The site on the bacterial chaperone Skp posed a problem of mixed chemistry. Its largely helical surface carried leucines and phenylalanines interspersed with acidic and basic side chains, so a binder had to cover nonpolar patches without stranding the charges beside them. The binder was an antibody Fv, varied by one mutation at a time, with the best design so far serving as the parent. All structures and effects on binding were computed, and none was measured.

Target sequence: MIVLMQVWGMLAGMTSALADEQGAALSRIGFVDIPYLIDRAPQALEAEQRLETEFAPRQSELELQRAQLAELTARLADASLELQEVEITQLDRETRGLERRIKRNEQDFREELNIQKNNEFKNVRILVLEAIAQFGKQQDYDLIVSDGVLFANKRIDVTERILESLVRENSRLKSAN

Starting Fv: VH: QVQLQESGPGLVKPSETLSLTCTVSGFVVFIYDSHWVRQAPGKGLEWLGVIYGALNAVYNTPFTSRLTISVDTSKNQFSLKLSSVTAADTAVYYCARASLSLIDHWGQGTLVTVSS VL: EIVLTQSPDFQSVTPKEKVTITCRASQSIGRALHWYQQKPDQSPKLLIKHISDLQSGIPSRFSGSGSGTDFTLTINSLEAEDAATYYCQQSYSSILTFGQGTKLEIK

Backbone model:
């Protein structure tokens, strides 16, 4: 009971008498804002850029196919062209074939982009968690917490220091190329 | 350069459905989150909702029964439909893009008036 | 629902003076507090993200500070083009909310 309440930022005022006897050997506790790190990491911005590079050309191809379908549909609807029955049948088949191909390509595009987006941001999350762990080990932290924190002094907030390490690691990888 | 532009009818009759489309350039809509925000004349900004990529939408509580946000991945567009409108829905409607959970680009806005 | 309350609602300010606008959240929102500027008849523009990070292209006279529930936007030397309405916005919840706005006018 007391352990759960002591984690949530009320420790400074309510538990001073009990904590004084138990706090003779101070633990190094840090706080980190993981959503902020993920939103600010250069690796996350680069993940978006990789997705754009791979999928922007495919988006353009889909737009082109839709324009082609619109053109074929317009020709079928244009009575002034005076198409013969054989021509109408052939054009109708071409139109339906393209329509089916567009539908498949739209589904594939959506599924592949969703999978790649999830993988990219899963990898960013892993990198952030690894940076937190490496920071904790290198700086001799006993615990770094992120969720359920009601109060944290600025001096224990290591978020910006960990962000700096993510920025440095990203710059190192660019220089190695 | 990232750009967004709203389009749709400027006048909608009460009880009908307000329908707007956001046309974008400079980014692939599905990669980002797509937002709608409105502003009644002389009033503040009111967030309507978001769609994450083209998958899940989250709507502000007052709109959950009337609002639909959707993405057309092949046209690189996203849209808003607000059903059963009243005069209280008269506002400037903005589309917006979010990168990494942050709205960073806004459309120009379009005034929609709900009137008989 | 996370309510953001701005203060003041309206302020008339002399050029070159320092302006402070506050935003108070109904619960802790971490660093997920952002500021937007909306000039008359224009769309909103992102000024400051994550409390204190200036968006690219925004003049250095703008700054942000705060933590948890209490946040501040500061304009250190007001210029005429800063006449606008300013909104804070939180992204901590999946349902986003804006403050009611603070309108700045030049005397």
């Amino acid at each position: 009971m007391i352990v759960l309440m002591q984690v949530w930022g009320m420790l400074a005022g309510m538990t001073s008498a009990l904590a004084d006897e138990q706090g003779a050997a101070l633990s190094r506790i840090g706080f980190v804002d993981i959503p902020y790190l993920i939103d600010r990491a250069p690796q996350a911005l680069e993940a978006e850029q990789r997705l754009e590079t791979e999928f922007a050309p495919r988006q353009s191809e889909l737009e082109l196919q839709r324009a082609q379908l619109a053109e074929l549909t317009a020709r079928l609807a244009d009575a002034s062209l005076e198409l013969q029955e054989v021509e109408i049948t052939q054009l109708d088949r071409e139109t339906r074939g393209l329509e089916r191909r567009i539908k498949r390509n739209e589904q594939d595009f959506r599924e592949e982009l969703n999978i790649q987006k999830n993988n990219e941001f899963k990898n960013v999350r892993i990198l952030v968690l690894e940076a937190i762990a490496q920071f904790g080990k290198q700086q001799d932290y006993d615990l770094i917490v992120s969720d359920g924190v009601l109060f944290a002094n600025k001096r224990i907030d290591v978020t910006e220091r960990i962000l700096e390490s993510l920025v440095r690691e990203n710059s190192r990888l660019k220089s190695a190329n | 350069q990232v750009q967004l532009q709203e389009s749709g009818p400027g006048l909608v009759k009460p009880s009908e459905t307000l329908s707007l489309t956001c046309t974008v350039s400079g980014f692939v809509v599905f990669i980002y989150d797509s937002h709608w925000v409105r502003q009644a004349p002389g009033k503040g900004l009111e967030w309507l909702g978001v769609i994450y990529g083209a998958l899940n939408a989250v709507y502000n509580t007052p709109f959950t029964s009337r609002l639909t946000i959707s993405v057309d991945t092949s046209k690189n567009q996203f849209s808003l439909k607000l059903s059963s409108v009243t005069a209280a829905d008269t506002a400037v409607y903005y589309c917006a893009r979010a990168s990494l959970s942050l709205i960073d680009h806004w459309g120009q806005g379009t005034l929609v008036t709900v009137s008989s | 629902e996370i309510v953001l309350t701005q203060s003041p609602d309206f302020q008339s300010v002399t050029p070159k003076e320092k302006v402070t606008i506050t935003c108070r959240a109904s619960q802790s929102i971490g660093r997920a507090l952002h500021w937007y500027q909306q000039k008359p008849d224009q769309s909103p523009k992102l000024l400051i993200k994550h409390i204190s990070d200036l968006q690219s292209g925004i003049p250095s006279r703008f700054s942000g500070s705060g933590s948890g529930t209490d946040f501040t936007l500061t304009i250190n030397s007001l210029e005429a083009e800063d006449a606008a309405t300013y909104y804070c916005q939180q992204s901590y919840s999946s349902i986003l909310t804006f403050g009611q706005g603070t309108k700045l006018e030049i005397k």

The prefixes H: and L: mark the binder's heavy and light chains, and residues without a prefix belong to Skp. Numbering runs sequentially along each chain and follows no antibody scheme. In the starting model, CDR-H1 lay against Glu48, Leu51, Glu52 and Leu113, while CDR-H3 reached Asp39, Glu48 and Phe121. A heavy-chain framework loop met Gln59, Arg66 and Glu106, and the light chain contacted Tyr36, Arg40 and Asp157.

Serine in place of H:Tyr32, in CDR-H1, was predicted to be strongly affinity-reducing. The tyrosine had rested against Glu48, and the variant could not be placed reliably on Skp. Serine retains a hydroxyl but has neither the reach nor the broad face of the ring, which suggested that the bulk of tyrosine supported this part of the interface.

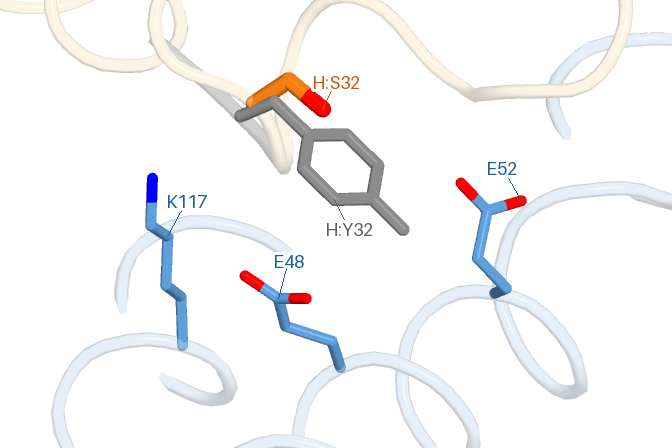
Serine (orange) in place of H:Tyr32 (gray), overlaid on the parent's pose, with Skp residues Glu48, Glu52 and Lys117 in blue. Only one of the repeated predictions is pictured each time, with dashes for its possible hydrogen bonds; the text goes by what most predictions agree on, which may be fewer bonds.

The variant with histidine in place of H:Ile31 lost much of the parent's modelled binding strength. This CDR-H1 isoleucine had fitted among Leu51, Leu113, Glu48 and Glu52, with a backbone hydrogen bond to Lys117. No dependable complex emerged with histidine, probably because a flat, polar imidazole was a poor substitute for a branched hydrocarbon beside two leucines.

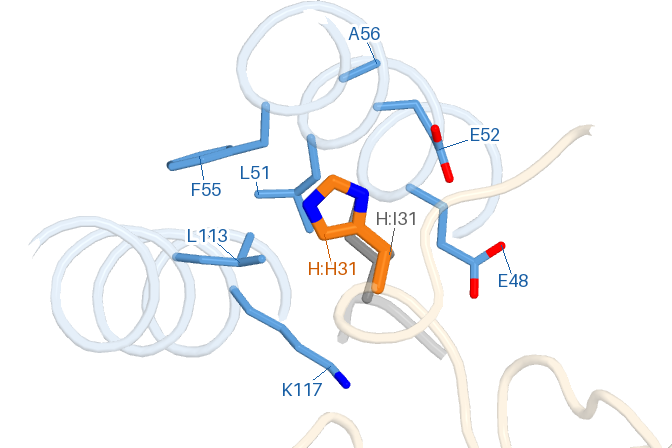
Histidine in place of H:Ile31, overlaid on the parent's pose near Glu48, Leu51, Glu52, Leu113 and Lys117.

Aspartate in place of H:Ala54, in CDR-H2, stabilized the predicted complex and was carried forward. Alanine had only grazed Arg110, and aspartate made similarly marginal contact with Asn114. Elsewhere, a close approach of like charges between H:Lys75 and Arg66 disappeared, but so did the contact of H:Phe30 with Asn114 and its backbone hydrogen bond to Lys117. These mixed changes did not clearly explain the gain.

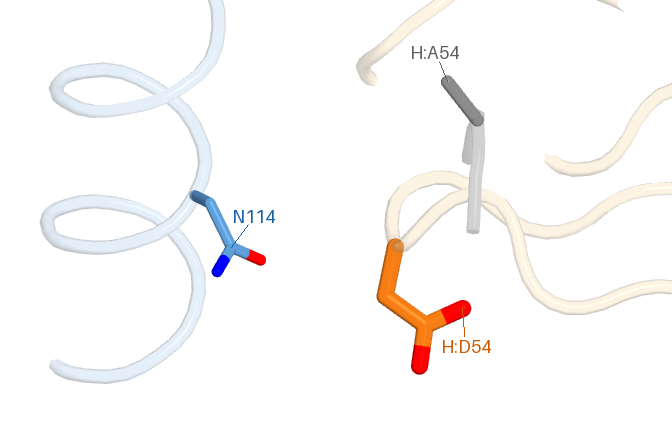
Aspartate in place of H:Ala54 beside Asn114, with the earlier binder overlaid on the variant's pose.

With asparagine in place of H:Ser101, in CDR-H3, the binder was expected to bind about as before. Serine had scarcely reached Asp39, whereas the longer amide lay against it and formed a hydrogen bond. The neighbouring H:Leu100 lost its backbone hydrogen bond to Glu48, however, so one polar contact may have offset the other. Serine was retained.

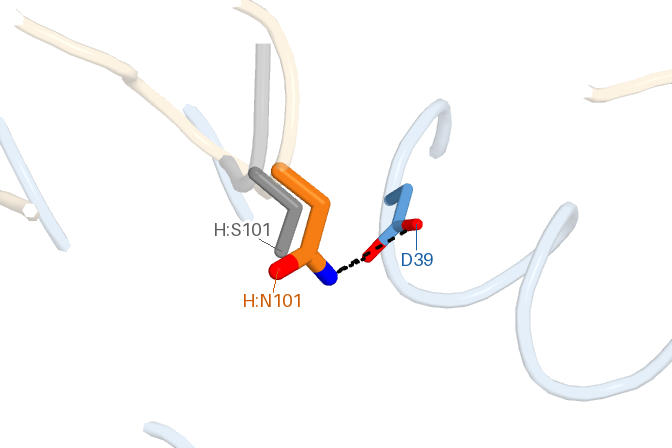
Asparagine in place of H:Ser101, shown with Asp39.

Isoleucine in place of H:Ser99, also in CDR-H3, sharply reduced predicted affinity. The serine had formed a hydrogen bond to Glu48, and the variant had no well-defined binding mode. Isoleucine would put a larger, nonpolar group beside that carboxylate, so either the missing hydroxyl or crowding could have been responsible.

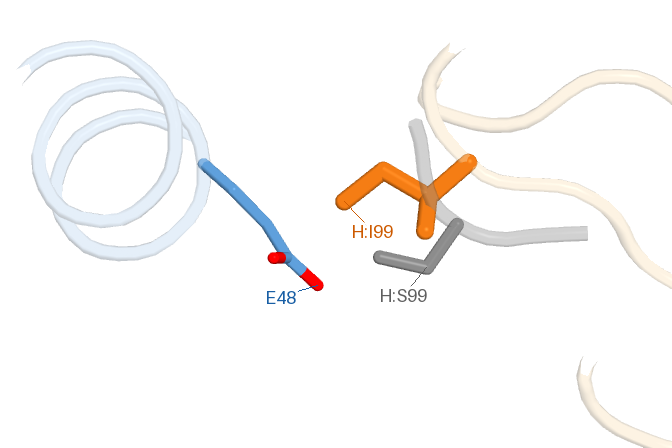
Isoleucine in place of H:Ser99, shown with Glu48.

Histidine in place of H:Ile31, now tested in the parent carrying H:Asp54, greatly weakened the modelled interaction. Here isoleucine had contacted Leu51, Glu52 and Leu113 and kept its backbone bond to Lys117. The variant again lacked a reliable placement, and the agreement between the two backgrounds supported a local preference for nonpolar packing.

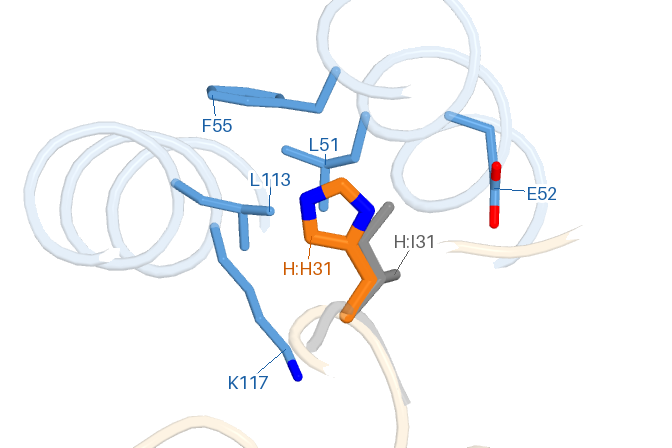
Histidine in place of H:Ile31, overlaid on the parent's pose near Leu51, Glu52, Phe55, Leu113 and Lys117.

Histidine in place of H:Phe30, in CDR-H1, severely destabilized the computed complex. The phenyl ring had lain against Arg110 and Leu113, and the variant's position on Skp was uncertain. Because histidine is also aromatic, a ring alone appeared insufficient. Its polarity probably suited neither the leucine nor the aliphatic stem of the arginine.

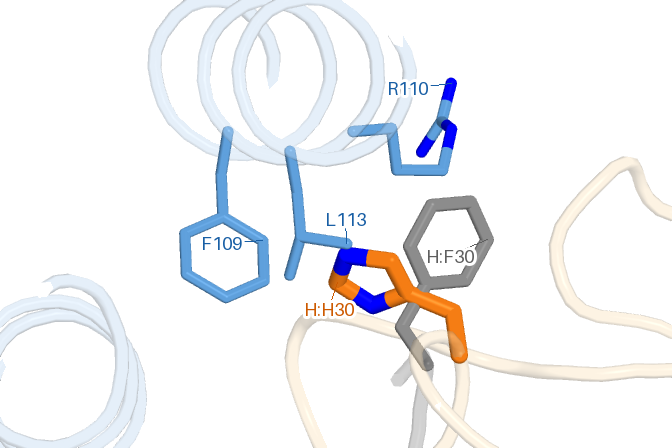
Histidine in place of H:Phe30, overlaid on the parent's pose beside Phe109, Arg110 and Leu113.

With glycine in place of H:Ser99, the binder was predicted to bind far more loosely, and no trustworthy bound arrangement was found. Glycine cannot crowd the site, so excess bulk could not explain both mutations at this position. Both removed the hydroxyl that bonded to Glu48, making that loss the simplest shared cause, although glycine may also have loosened the loop.

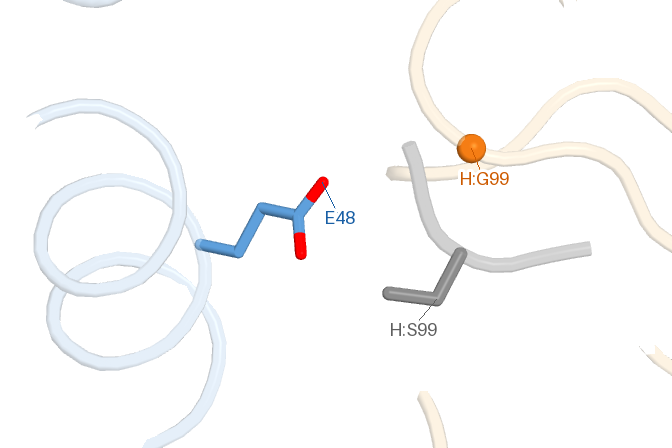
Glycine in place of H:Ser99, shown with Glu48.

Histidine in place of L:Arg31, in CDR-L1, was computed to be affinity-enhancing and became part of the parent. Arginine had formed salt bridges with Asp157 and Glu160. Histidine gave these up, preserved the packing against Tyr36 and Thr159, and engaged Asp33 through side-chain and backbone hydrogen bonding. A like-charge approach between L:Lys49 and Arg40 also vanished, while that between H:Lys75 and Arg66 returned. Exposed salt bridges often contribute little because water competes for both charges, which may explain why a compact hydrogen-bonding ring did better.

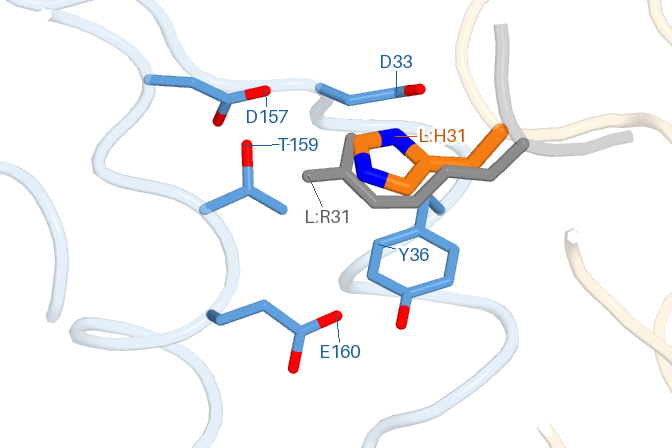
Histidine in place of L:Arg31, shown with Asp33, Tyr36, Asp157, Thr159 and Glu160.

The variant with leucine in place of H:Phe30 gained predicted binding strength over the parent and succeeded it. Phenylalanine had contacted Arg110, Leu113 and Asn114 in that parent, whereas leucine settled against Phe109 and Arg110. Taken with the histidine result, this implied that the position needed hydrophobicity more than aromaticity, and that the smaller, branched side chain fitted the helix better.

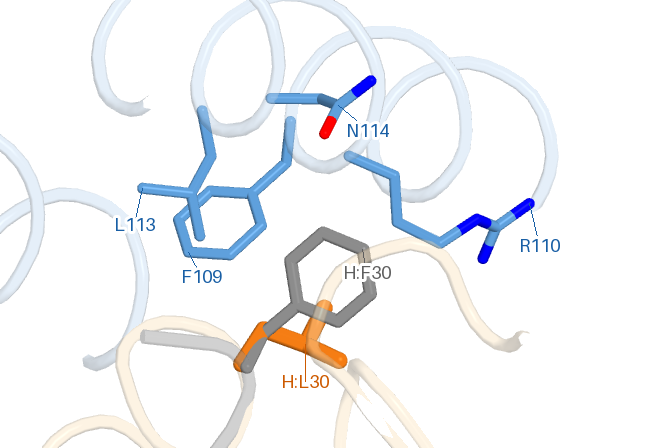
Leucine in place of H:Phe30, shown with Phe109, Arg110, Leu113 and Asn114.

Tyrosine in place of H:Val28, in CDR-H1, greatly destabilized the modelled complex. Valine had made a backbone hydrogen bond to Glu52 and nestled among Glu52, Ala56, Gln59 and Phe109. Tyrosine kept only the contacts with Ala56 and Gln59. In the framework, H:Asp72 lost its salt bridge to Arg66 along with an unfavorable approach to Glu106, and H:Thr73 no longer lay against Glu106. The large ring probably did not fit and displaced the adjacent loop.

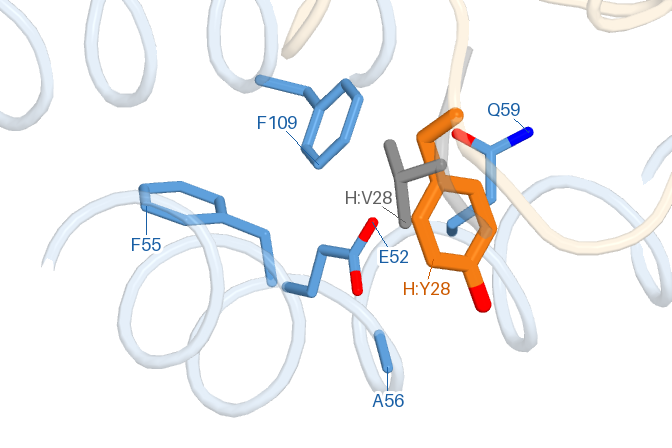
Tyrosine in place of H:Val28, shown with Glu52, Phe55, Ala56, Gln59 and Phe109.

Isoleucine in place of H:Leu100, in CDR-H3, was predicted to be affinity-neutral and was not adopted. It preserved the contacts with Asp39, Ala44, Glu48 and Phe121 and the backbone hydrogen bond to Glu48, losing only Leu45. The position thus seemed tolerant of a change in branching.

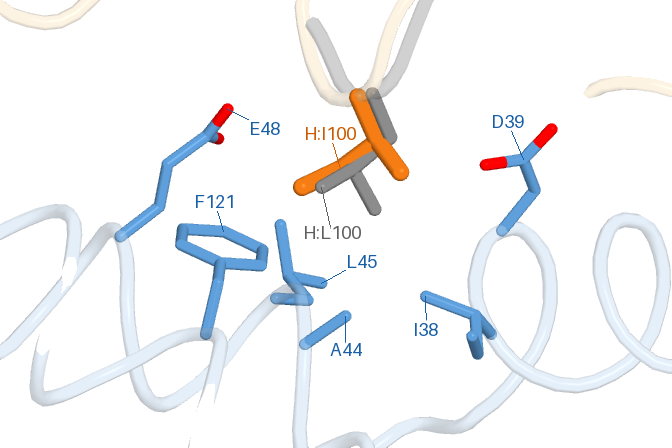
Isoleucine in place of H:Leu100, shown with Asp39, Ala44, Leu45, Glu48 and Phe121.

The variant with glutamate in place of L:Asp53, in CDR-L2, roughly matched the parent's computed binding strength. Both acids lay against Arg40 and formed a salt bridge with it, the flexible side chains presumably accommodating the extra methylene. Aspartate was kept. Since both residues were anionic, the comparison did not test whether the charge was needed.

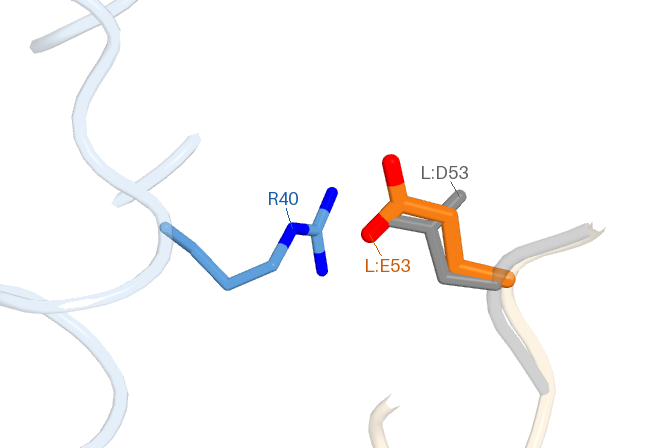
Glutamate in place of L:Asp53, shown with Arg40.

Glycine in place of H:Leu100 left the predicted stability of the complex essentially unchanged. Leucine's broad packing, which included Ala44, Leu45 and Phe121, shrank to glancing contact with Asp39 and Glu48, and H:Tyr32 lost its packing against Glu52. Meanwhile, H:Ser101 and L:His50 each gained a hydrogen bond to Asp39. Those bonds may have compensated, or the leucine may have contributed less than its contacts implied. The parent retained leucine.

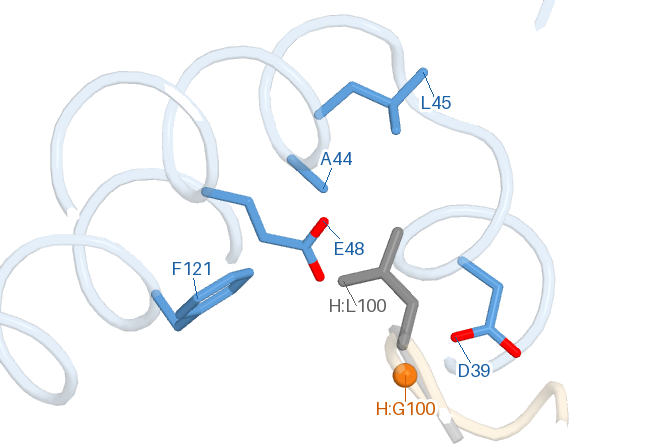
Glycine in place of H:Leu100, shown with Asp39, Ala44, Leu45, Glu48 and Phe121.

With serine in place of H:Asp54, the binder was expected to bind much as before, and aspartate stayed. Each residue merely brushed Asn114. The contact of H:Leu55 with Arg110 and a main-chain hydrogen bond between H:Ser74 and Glu63 were lost without evident cost. A negative charge therefore appeared unnecessary here, and a small polar residue may have been enough at this edge of the interface.

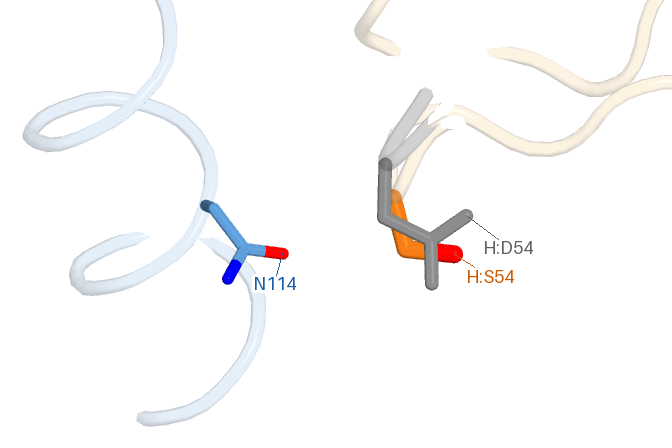
Serine in place of H:Asp54, shown with Asn114.

Isoleucine in place of H:Val28 was affinity-neutral in the prediction and was not carried forward. It maintained the backbone bond to Glu52 and the packing against Glu52, Gln59 and Phe109, while exchanging Ala56 for Phe55. H:Ser74 also gained contact with Leu62. The site apparently had room for one more carbon but drew no clear benefit from it.

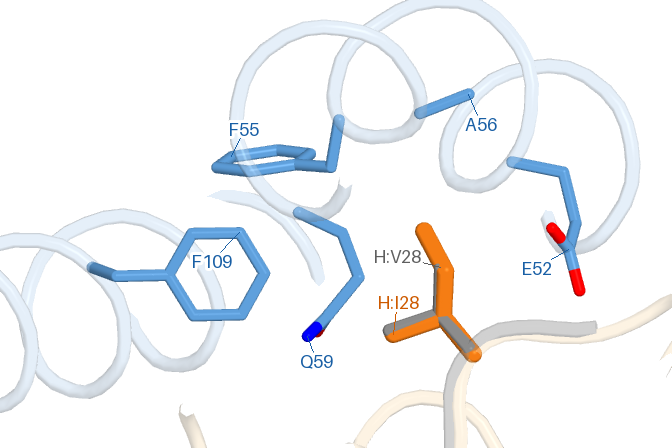
Isoleucine in place of H:Val28, shown with Glu52, Phe55, Ala56, Gln59 and Phe109.

The best design overall combined aspartate in place of H:Ala54, histidine in place of L:Arg31 and leucine in place of H:Phe30. It was predicted to bind far better than the starting Fv, and its interface was modelled with confidence.

Final Fv: VH: QVQLQESGPGLVKPSETLSLTCTVSGFVVLIYDSHWVRQAPGKGLEWLGVIYGDLNAVYNTPFTSRLTISVDTSKNQFSLKLSSVTAADTAVYYCARASLSLIDHWGQGTLVTVSS VL: EIVLTQSPDFQSVTPKEKVTITCRASQSIGHALHWYQQKPDQSPKLLIKHISDLQSGIPSRFSGSGSGTDFTLTINSLEAEDAATYYCQQSYSSILTFGQGTKLEIK

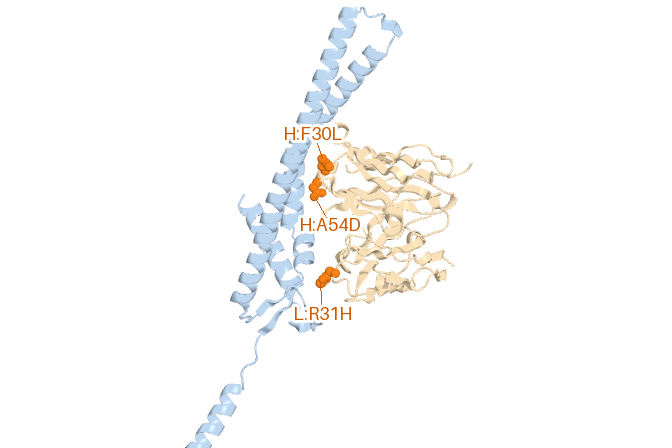
The final complex, with Skp in pale blue, the binder in pale orange and the side chains that differ from the start as orange spheres.

Taken together, the predictions favored a binder that presented medium-sized aliphatic side chains from CDR-H1 to the Skp helices: H:Val28 or an isoleucine near Glu52 and Phe109, H:Leu30 against Phe109 and Arg110, and H:Ile31 against Leu51 and Leu113. Beside this patch they favored the ring of H:Tyr32 at Glu48 and Glu52 and the small hydroxyl side chain of H:Ser99 at Glu48. In the light chain, L:His31 near Asp33 and Tyr36 was preferred to a salt-bridging arginine. The framework segment from H:Asp72 to H:Asn76 also made extensive contact, although its importance was not tested.

The predictions were more permissive elsewhere, accepting either acid opposite Arg40, serine for H:Asp54, asparagine for H:Ser101, and isoleucine or even glycine for H:Leu100. The changes they argued against were histidine at H:Leu30 or H:Ile31, a bulky ring at H:Val28, shortening H:Tyr32 to serine, and removing the hydroxyl of H:Ser99.